# Tuning an antibody against a Kocuria YlxR domain-containing protein

The target is a YlxR domain-containing protein from Kocuria.

Target sequence: MSADSRRTCIGCRTTEHPDQLVRVVTEPTDSGLRAVVDRDGRLGGRGAWLHPSHECLDSALRRRAFRRAFRAVVDTEAVAPALDALLSTGAAPATGRTSADHSRPRTAARAVRPDR

Starting antibody Fv, numbered sequentially along each chain: VH: EVQLVESGGGLVQPGGSLRLSCAASGFSFSIYSMNWVRQAPGKGLEWVGEIKLKDASYTTHYAESVKGRFTISRDDSKNSLYLQMNSLKTEDTAVYYCARADVIVLRRIGAIITFDPWGQGTTVTVSS VL: DIVMTQTPLSLSVTPGQPASISCKSSQSLLDSYGYTLLNWVLQKPGQSPQRLIYEVSKRFSGVPDRFSGSGSGTDFTLKISRVEAEDVGVYYCMQGRIPRTFGQGTKLEIK

Here is the predicted structure of the unmutated complex.
């Protein structure tokens, strides 16, 4: 994966290679927009980038970074659990890379384990 | 470790007001949606309402039975959830639980919400 | 509001025997993302409610494998293959749409 498409974490505001971050997008729900982690890099729409850590998530929330990035009120309640699921499975961050569909059994994405 | 503790229950007359508090500890309170659920004596569980996160402008949703009378709020700096109950009725007599939304993501998009943990509850009695 | 109807409301079971609890919803609980928004909650005597099963059939950690959930659409079942004394309490189904609603509860007792 080339590093020519660097991204900035909306939590800590550090610029990284995309494989160090996860992409967050929005989806519609019955009660409005929800922020979701784009685990496979396959979801469309406006994206925001975040280190997969509770520290960076909490920083982003304190700064209202998701509202600014998406120019909308969004429900972010699913982000922490999705980060926890990624970290427990060892899935690679969603990038233009390898796709989480590759080789290394970081428990990621090979048929998406539904038990999380 | 992870704990929710409700307080502020008591005896109040119909038409009165009461404010419940829920103190959270052992987890990052600000990143979880919170809920209130009540249980009338000898009855089943009834969802009261929810409050979302800061980025959702703390949007709230309520059961029809309490809409317009109850207000859920939170103070993330104090790790606290609140329920303001106005225009109380005898039907509001219950044990009130706070509960953390435990959001489960199994697929690429969408989520299931469950509650974990629940607090131990605080009793509200509305009686003349 | 989605009405959740449980049957039976009370169930008395000899230890070691199976138990079965039905939960029916007034509307389909299948959402547009393929989740079925049906959970089971247990309230043991004198305790706060606790999570048991999510998305119809998935047990939370620490829930014994004698508990199983099944169903789809509007019809759901919780089964306990061999009831033990520690299983006493009130079992609730809950649907996940807003406003969230619970069934009336099923009280499980040991004969």
């Amino acid at each position: 994966m080339s590093a020519d498409s660097r991204r900035t974490c909306i939590g800590c505001r550090t610029t990284e290679h995309p494989d160090q971050l996860v992409r967050v997008v929005t989806e519609p729900t019955d009660s409005g927009l929800r922020a979701v982690v784009d685990r496979d890099g396959r979801l469309g729409g406006r994206g925001a980038w975040l280190h997969p850590s509770h520290e960076c998530l909490d920083s982003a929330l304190r700064r209202r970074a998701f509202r600014r990035a998406f120019r909308a009120v969004v429900d972010t309640e699913a982000v922490a659990p999705a980060l926890d699921a990624l970290l427990s499975t060892g899935a690679a961050p969603a990038t233009g890379r390898t796709s989480a569909d590759h080789s290394r059994p970081r428990t990621a994405a090979r048929a998406v384990r539904p038990d999380r | 470790e992870v704990q929710l503790v409700e307080s502020g229950g008591g005896l109040v007359q119909p038409g009165g007001s009461l404010r419940l508090s829920c103190a959270a500890s052992g987890f990052s309170f600000s990143i979880y949606s919170m809920n209130w659920v009540r249980q009338a004596p000898g009855k089943g569980l009834e969802w009261v309402g929810e409050i979302k996160l800061k980025d959702a402008s703390y949007t709230t949703h309520y059961a029809e039975s309490v809409k317009g009378r109850f207000t859920i709020s939170r103070d993330d700096s104090k790790n606290s959830l609140y329920l303001q109950m106005n225009s109380l009725k005898t039907e509001d007599t219950a044990v009130y639980y706070c509960a953390r939304a435990d959001v489960i993501v199994l697929r690429r998009i969408g989520a299931i919400i469950t509650f974990d943990p629940w607090g131990q509850g605080t009793t509200v009695t509305v009686s003349s | 509001d989605i009405v959740m109807t449980q049957t039976p409301l009370s169930l008395s079971v000899t230890p070691g025997q199976p138990a079965s609890i039905s939960c029916k919803s007034s509307q389909s609980l299948l959402d547009s993302y393929g989740y079925t928004l049906l959970n089971w909650v247990l309230q043991k005597p004198g305790q706060s409610p606790q999570r048991l099963i999510y998305e119809v059939s998935k047990r939370f950690s620490g829930v014994p494998d004698r508990f199983s959930g099944s169903g789809s659409g509007t019809d759901f079942t919780l089964k306990i293959s061999r009831v033990e004394a520690e299983d006493v309490g009130v079992y609730y189904c809950m649907q996940g749409r807003i406003p969230r609603t619970f069934g009336q509860g099923t009280k499980l007792e040991i004969k």

All structures here are modeled, and every effect on binding is a prediction rather than a measurement.

## The tip of CDR-H3

Problem: What does heavy-chain I109G do to the starting design?

Solution: Predicted binding is improved, and this variant becomes the current lead. Isoleucine rests against target E27, which glycine only grazes. Elsewhere, heavy-chain V105 gains contact with target V36, although heavy-chain E50 and R107 approach like charges, target E77 and R42. Glycine's flexibility may help the loop settle.

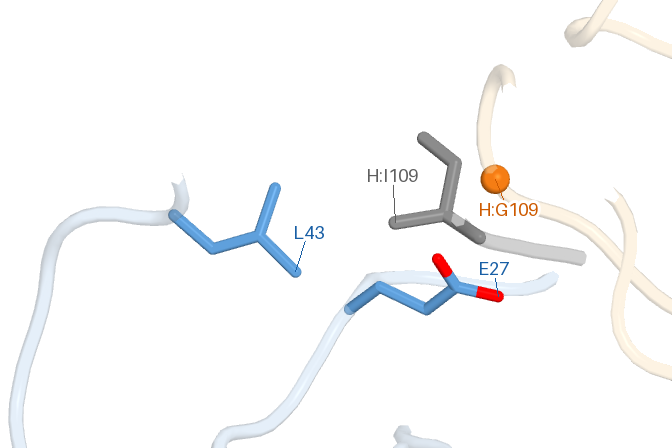
Heavy-chain I109G near target E27 and L43, with the old side chain gray, the new one orange and target residues blue. Here and below, any dashes link polar atoms that lie close in one sampled model; the description keeps to bonds found in a majority of the models.

Problem: How does heavy-chain A111S fare?

Solution: Computed binding goes down, so alanine stays. Its packing against target R34 gives way to a hydrogen bond from serine, which may not repay the cost of taking a hydroxyl out of water.

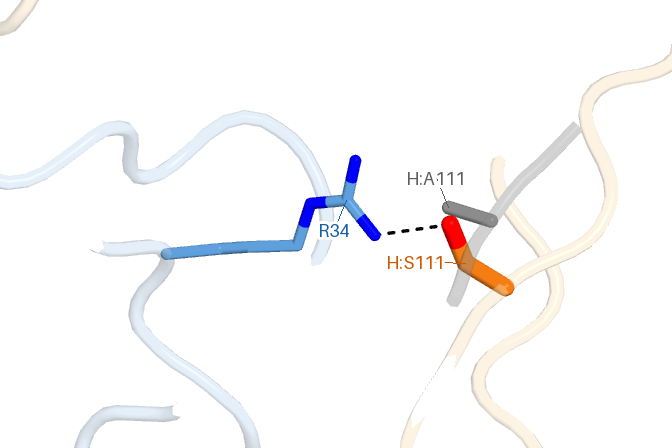
Heavy-chain A111S beside target R34.

## CDR-H2 and the surface around target L61

Problem: What happens with heavy-chain L53F?

Solution: The mutation is predicted to be very damaging and is dropped. Leucine lies against target T76 and E77, whereas phenylalanine yields no reliable model of the complex. The rigid ring is probably too bulky here.

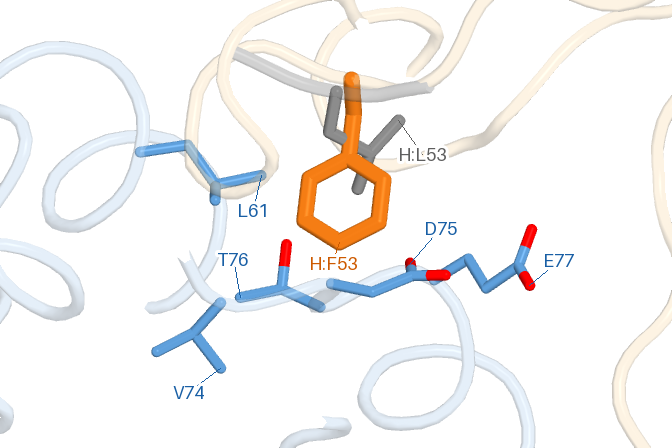
Heavy-chain L53F laid onto the earlier pose, near target L61, T76 and E77.

Problem: What is the effect of heavy-chain D55W?

Solution: Predicted binding is greatly reduced, and the current lead stands. Aspartate nestles among target L61, R64, F66 and T76 and hydrogen-bonds to the F66 backbone. With tryptophan, the antibody cannot be placed with confidence, which suggests a lack of room.

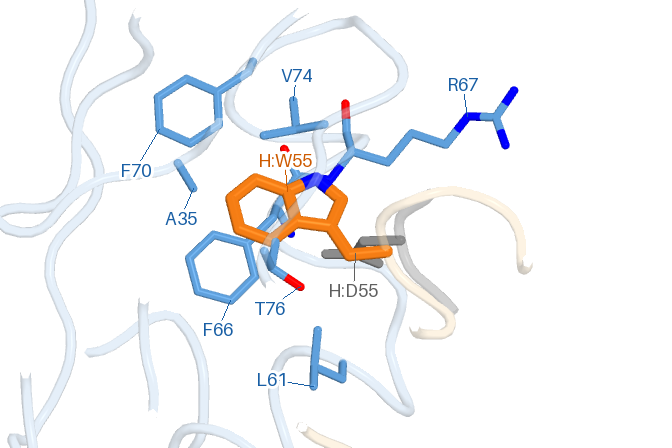
Heavy-chain D55W laid onto the earlier pose, among target L61, F66, F70 and T76.

Problem: And heavy-chain D55T, at the same position?

Solution: This variant is expected to be a weaker binder, so aspartate remains. Threonine hydrogen-bonds to the side chain and backbone of target T76 but loses L61, R64 and F66. The pose shifts, and heavy-chain K52 stops packing against target D75. Aspartate seems to fit this site better than either replacement.

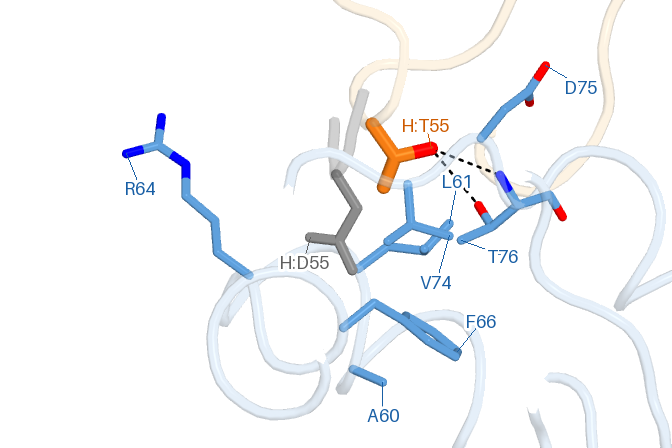
Heavy-chain D55T with target L61, R64, F66 and T76.

Problem: What comes of pairing heavy-chain S28T and K54I?

Solution: Computed binding goes up, and both mutations join the current lead. In CDR-H1, serine only brushes target H54, while threonine sits against target D58. Isoleucine keeps lysine's contact with target R64 and adds target L61, plausibly trading charge repulsion for hydrophobic packing. The pose shifts, also relieving the like-charge pairings of heavy-chain E50 and R107. This step cannot assign credit to either mutation alone.

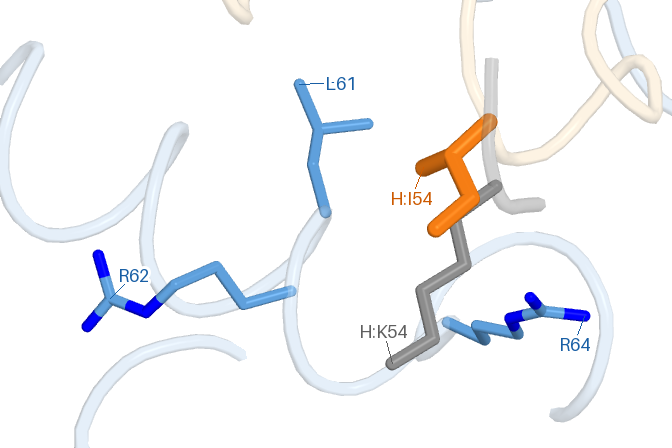
Heavy-chain K54I beside target L61, R62 and R64.

## The CDR1 tyrosines and charged target patches

Problem: How do heavy-chain Y32F and A111E fare together?

Solution: Predicted binding is sharply reduced, and neither is kept. Tyrosine lies on target A80 and P81 and hydrogen-bonds to target D84, while alanine touches target R34. Phenylalanine lacks the bonding hydroxyl, and glutamate adds bulk and charge. The variant has no trustworthy pose to show which matters more.

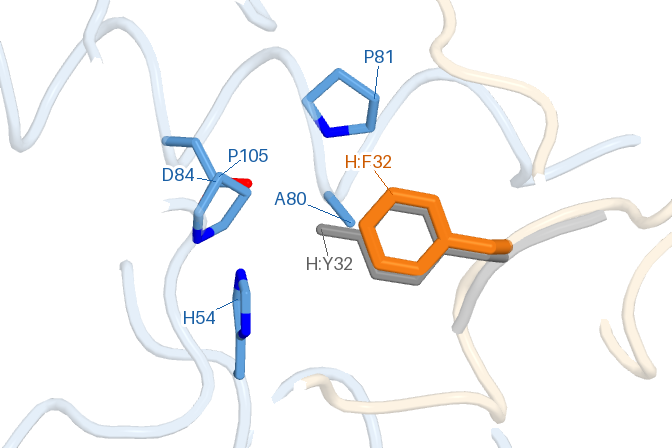
Heavy-chain Y32F laid onto the earlier pose, near target A80, P81 and D84.

Problem: What about heavy-chain K52L with light-chain Y33F?

Solution: The result is expected to be a far weaker binder and is set aside. Lysine's salt bridges to target D75 and E77 disappear, as does tyrosine's hydrogen bond to the target P28 backbone. The antibody docks differently, with leucine on target R62 and phenylalanine against target C12, E55, C56 and S59. Lost charge pairing is a plausible cause, though this step does not isolate it.

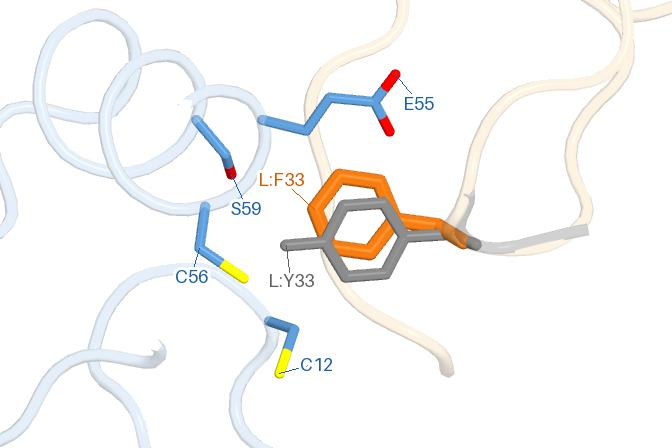
Light-chain Y33F with the old binder laid onto the new pose, near target C12, E55, C56 and S59.

## The flanks of CDR-H3

Problem: What does the charge reversal heavy-chain R107D do?

Solution: Predicted binding is essentially unchanged, and arginine is retained. It forms a salt bridge with target D115, whereas aspartate finds no lasting partner in a shifted pose. That bridge, near the end of the target chain, apparently contributes little.

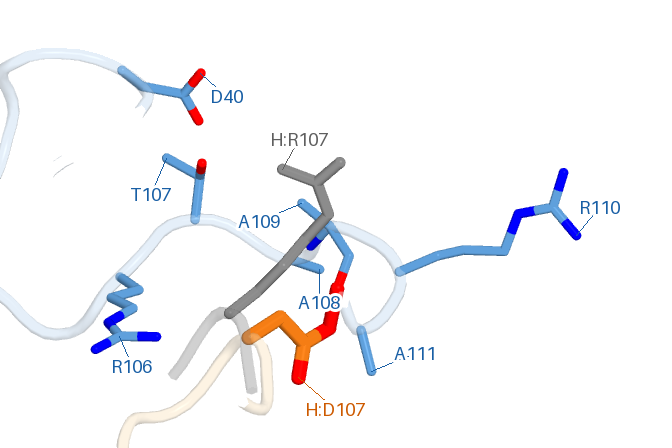
Heavy-chain R107D with target D40, R106 and R110.

Problem: How does heavy-chain I113Y compare with the current lead?

Solution: It is predicted to be advantageous and is carried forward. Isoleucine scarcely reaches target E77, but the longer tyrosine lies against it, perhaps filling a gap. As the pose adjusts, heavy-chain T28 leaves target D58 to touch and hydrogen-bond with target H54. Heavy-chain I54 loses its packing against target R64, and heavy-chain E50 again nears target E77.

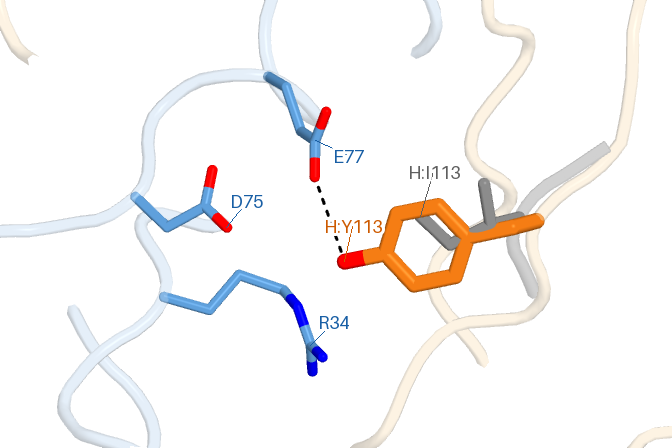
Heavy-chain I113Y near target R34, D75 and E77.

Problem: What follows from heavy-chain L106F?

Solution: Computed binding stays about level, so the current lead remains. The pose shifts, but neither leucine nor phenylalanine holds a steady contact, so the ring seems to have no surface to use.

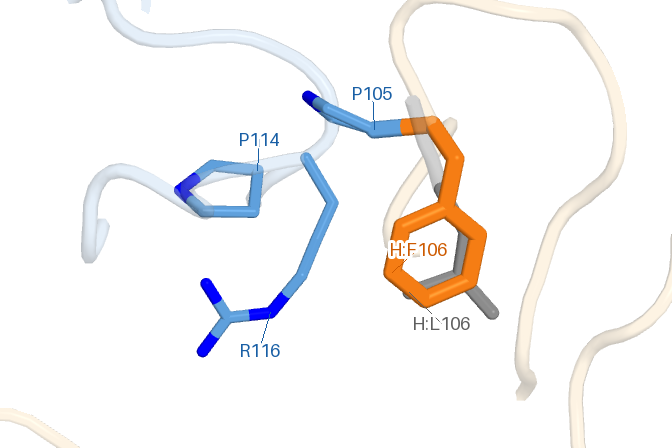
Heavy-chain L106F with target P105, P114 and R116.

Problem: And a charge at that position, heavy-chain L106E?

Solution: This too is predicted to be tolerated, without being adopted. Like leucine, glutamate has no consistent partner. A shift in pose rearranges other contacts: heavy-chain L53 gains packing against target E77, for example, while heavy-chain T28 loses its hydrogen bond to target H54. These exchanges may roughly cancel.

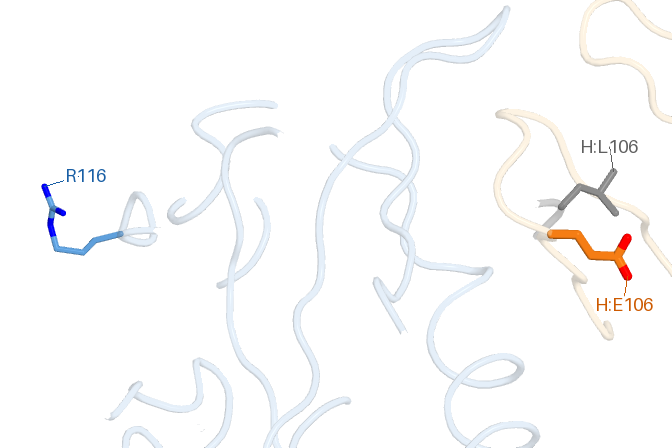
Heavy-chain L106E with target R116.

## The tyrosine hydroxyls

Problem: What does light-chain Y33F do by itself?

Solution: Predicted binding is about the same, and tyrosine stays. Its hydrogen bond to the target P28 backbone is replaced, in a shifted pose, by ring packing against target E27 and P28. This points to heavy-chain K52L as the likelier cause of the earlier pair's loss, although the current lead has since changed.

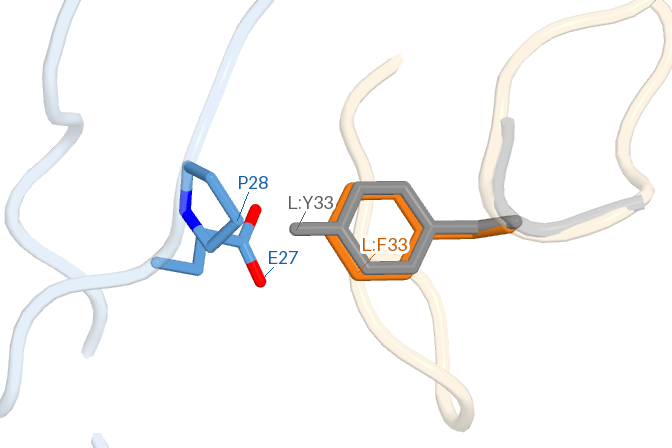
Light-chain Y33F with the old binder laid onto the new pose, beside target E27 and P28.

Problem: What does heavy-chain Y32F do by itself?

Solution: Computed binding goes down, and the mutation is discarded. Phenylalanine keeps target A80 and P81 and adds target H54, but cannot hydrogen-bond to target D84. The pose moves, and heavy-chain L53 loses target L61. The hydroxyl therefore appears useful. The steeper fall alongside heavy-chain A111E hints that glutamate carries its own cost.

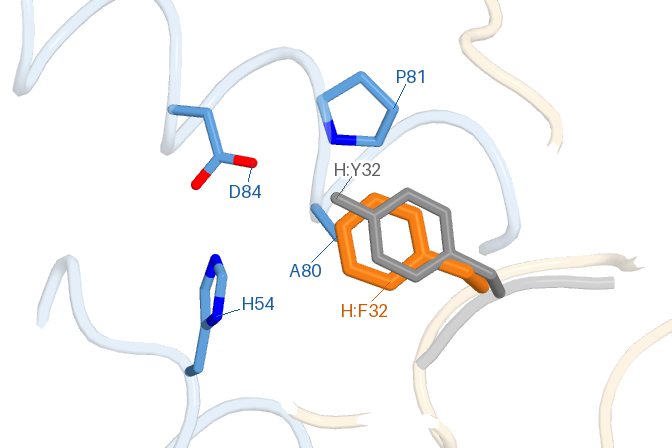
Heavy-chain Y32F among target H54, A80, P81 and D84.

## The margins of the interface

Problem: What is the combined effect of heavy-chain E50T and G109K?

Solution: The pair is predicted to be neutral and is not kept. Threonine removes a negative charge near target E77 and makes no stable contact. In the shifted pose, lysine leans on target E27, which glycine hardly reaches, and its backbone hydrogen-bonds to target R34. The contacts do not explain why these apparent gains bring no benefit.

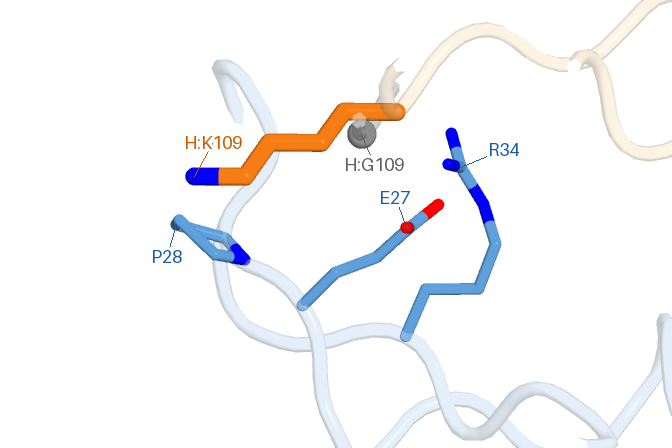
Heavy-chain G109K near target E27, P28 and R34.

Problem: How does heavy-chain E50H fare with light-chain F60Q?

Solution: Predicted binding is roughly unchanged, leaving the current lead in place. The pose shifts, and histidine ends the like-charge pairing with target E77 without gaining a partner. Light-chain position 60 has no persistent contact before or after. Both steps suggest that the charge on heavy-chain E50 costs little.

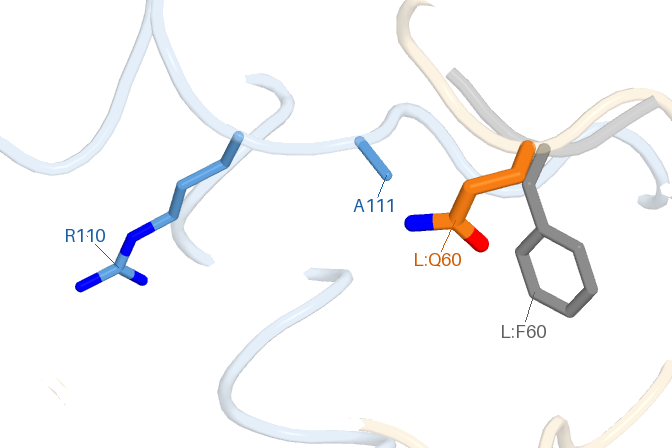
Light-chain F60Q with target R110 and A111.

## The whole interface

The best design carries heavy-chain S28T, K54I, I109G and I113Y. It is expected to be a much stronger binder than the start, and its interface is modeled with confidence.

Final sequence: VH: EVQLVESGGGLVQPGGSLRLSCAASGFTFSIYSMNWVRQAPGKGLEWVGEIKLIDASYTTHYAESVKGRFTISRDDSKNSLYLQMNSLKTEDTAVYYCARADVIVLRRGGAIYTFDPWGQGTTVTVSS VL: DIVMTQTPLSLSVTPGQPASISCKSSQSLLDSYGYTLLNWVLQKPGQSPQRLIYEVSKRFSGVPDRFSGSGSGTDFTLKISRVEAEDVGVYYCMQGRIPRTFGQGTKLEIK

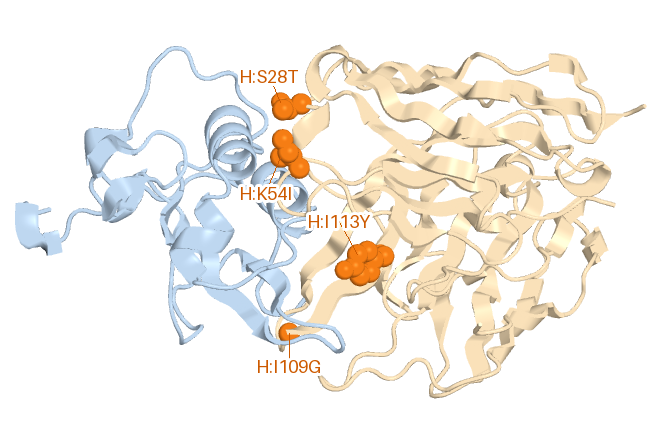
The final complex, with the target pale blue, the binder pale orange and side chains that differ from the start as orange spheres.

The predictions favor a binder that meets the target's acidic residues with polar partners. Heavy-chain K52 bridges target D75 and E77, while heavy-chain S30, Y32 and S33 hydrogen-bond to target D58, D84 and E77, respectively. A tyrosine at heavy-chain 113 adds packing against target E77. Around target L61, the favored design places aliphatic side chains, heavy-chain I31, L53 and I54, together with the compact D55, and heavy-chain T28 bonds to target H54.

Near target E27 and R34, the models prefer glycine over isoleucine at heavy-chain 109 and alanine over serine at 111. Heavy-chain 50, 106 and 107 and light-chain 33 and 60 appear more forgiving. For predicted binding, avoid large aromatic rings at heavy-chain 53 and 55, threonine at 55, and loss of the Y32 hydroxyl. Heavy-chain K52L and A111E also look risky, though each is seen only in a pair.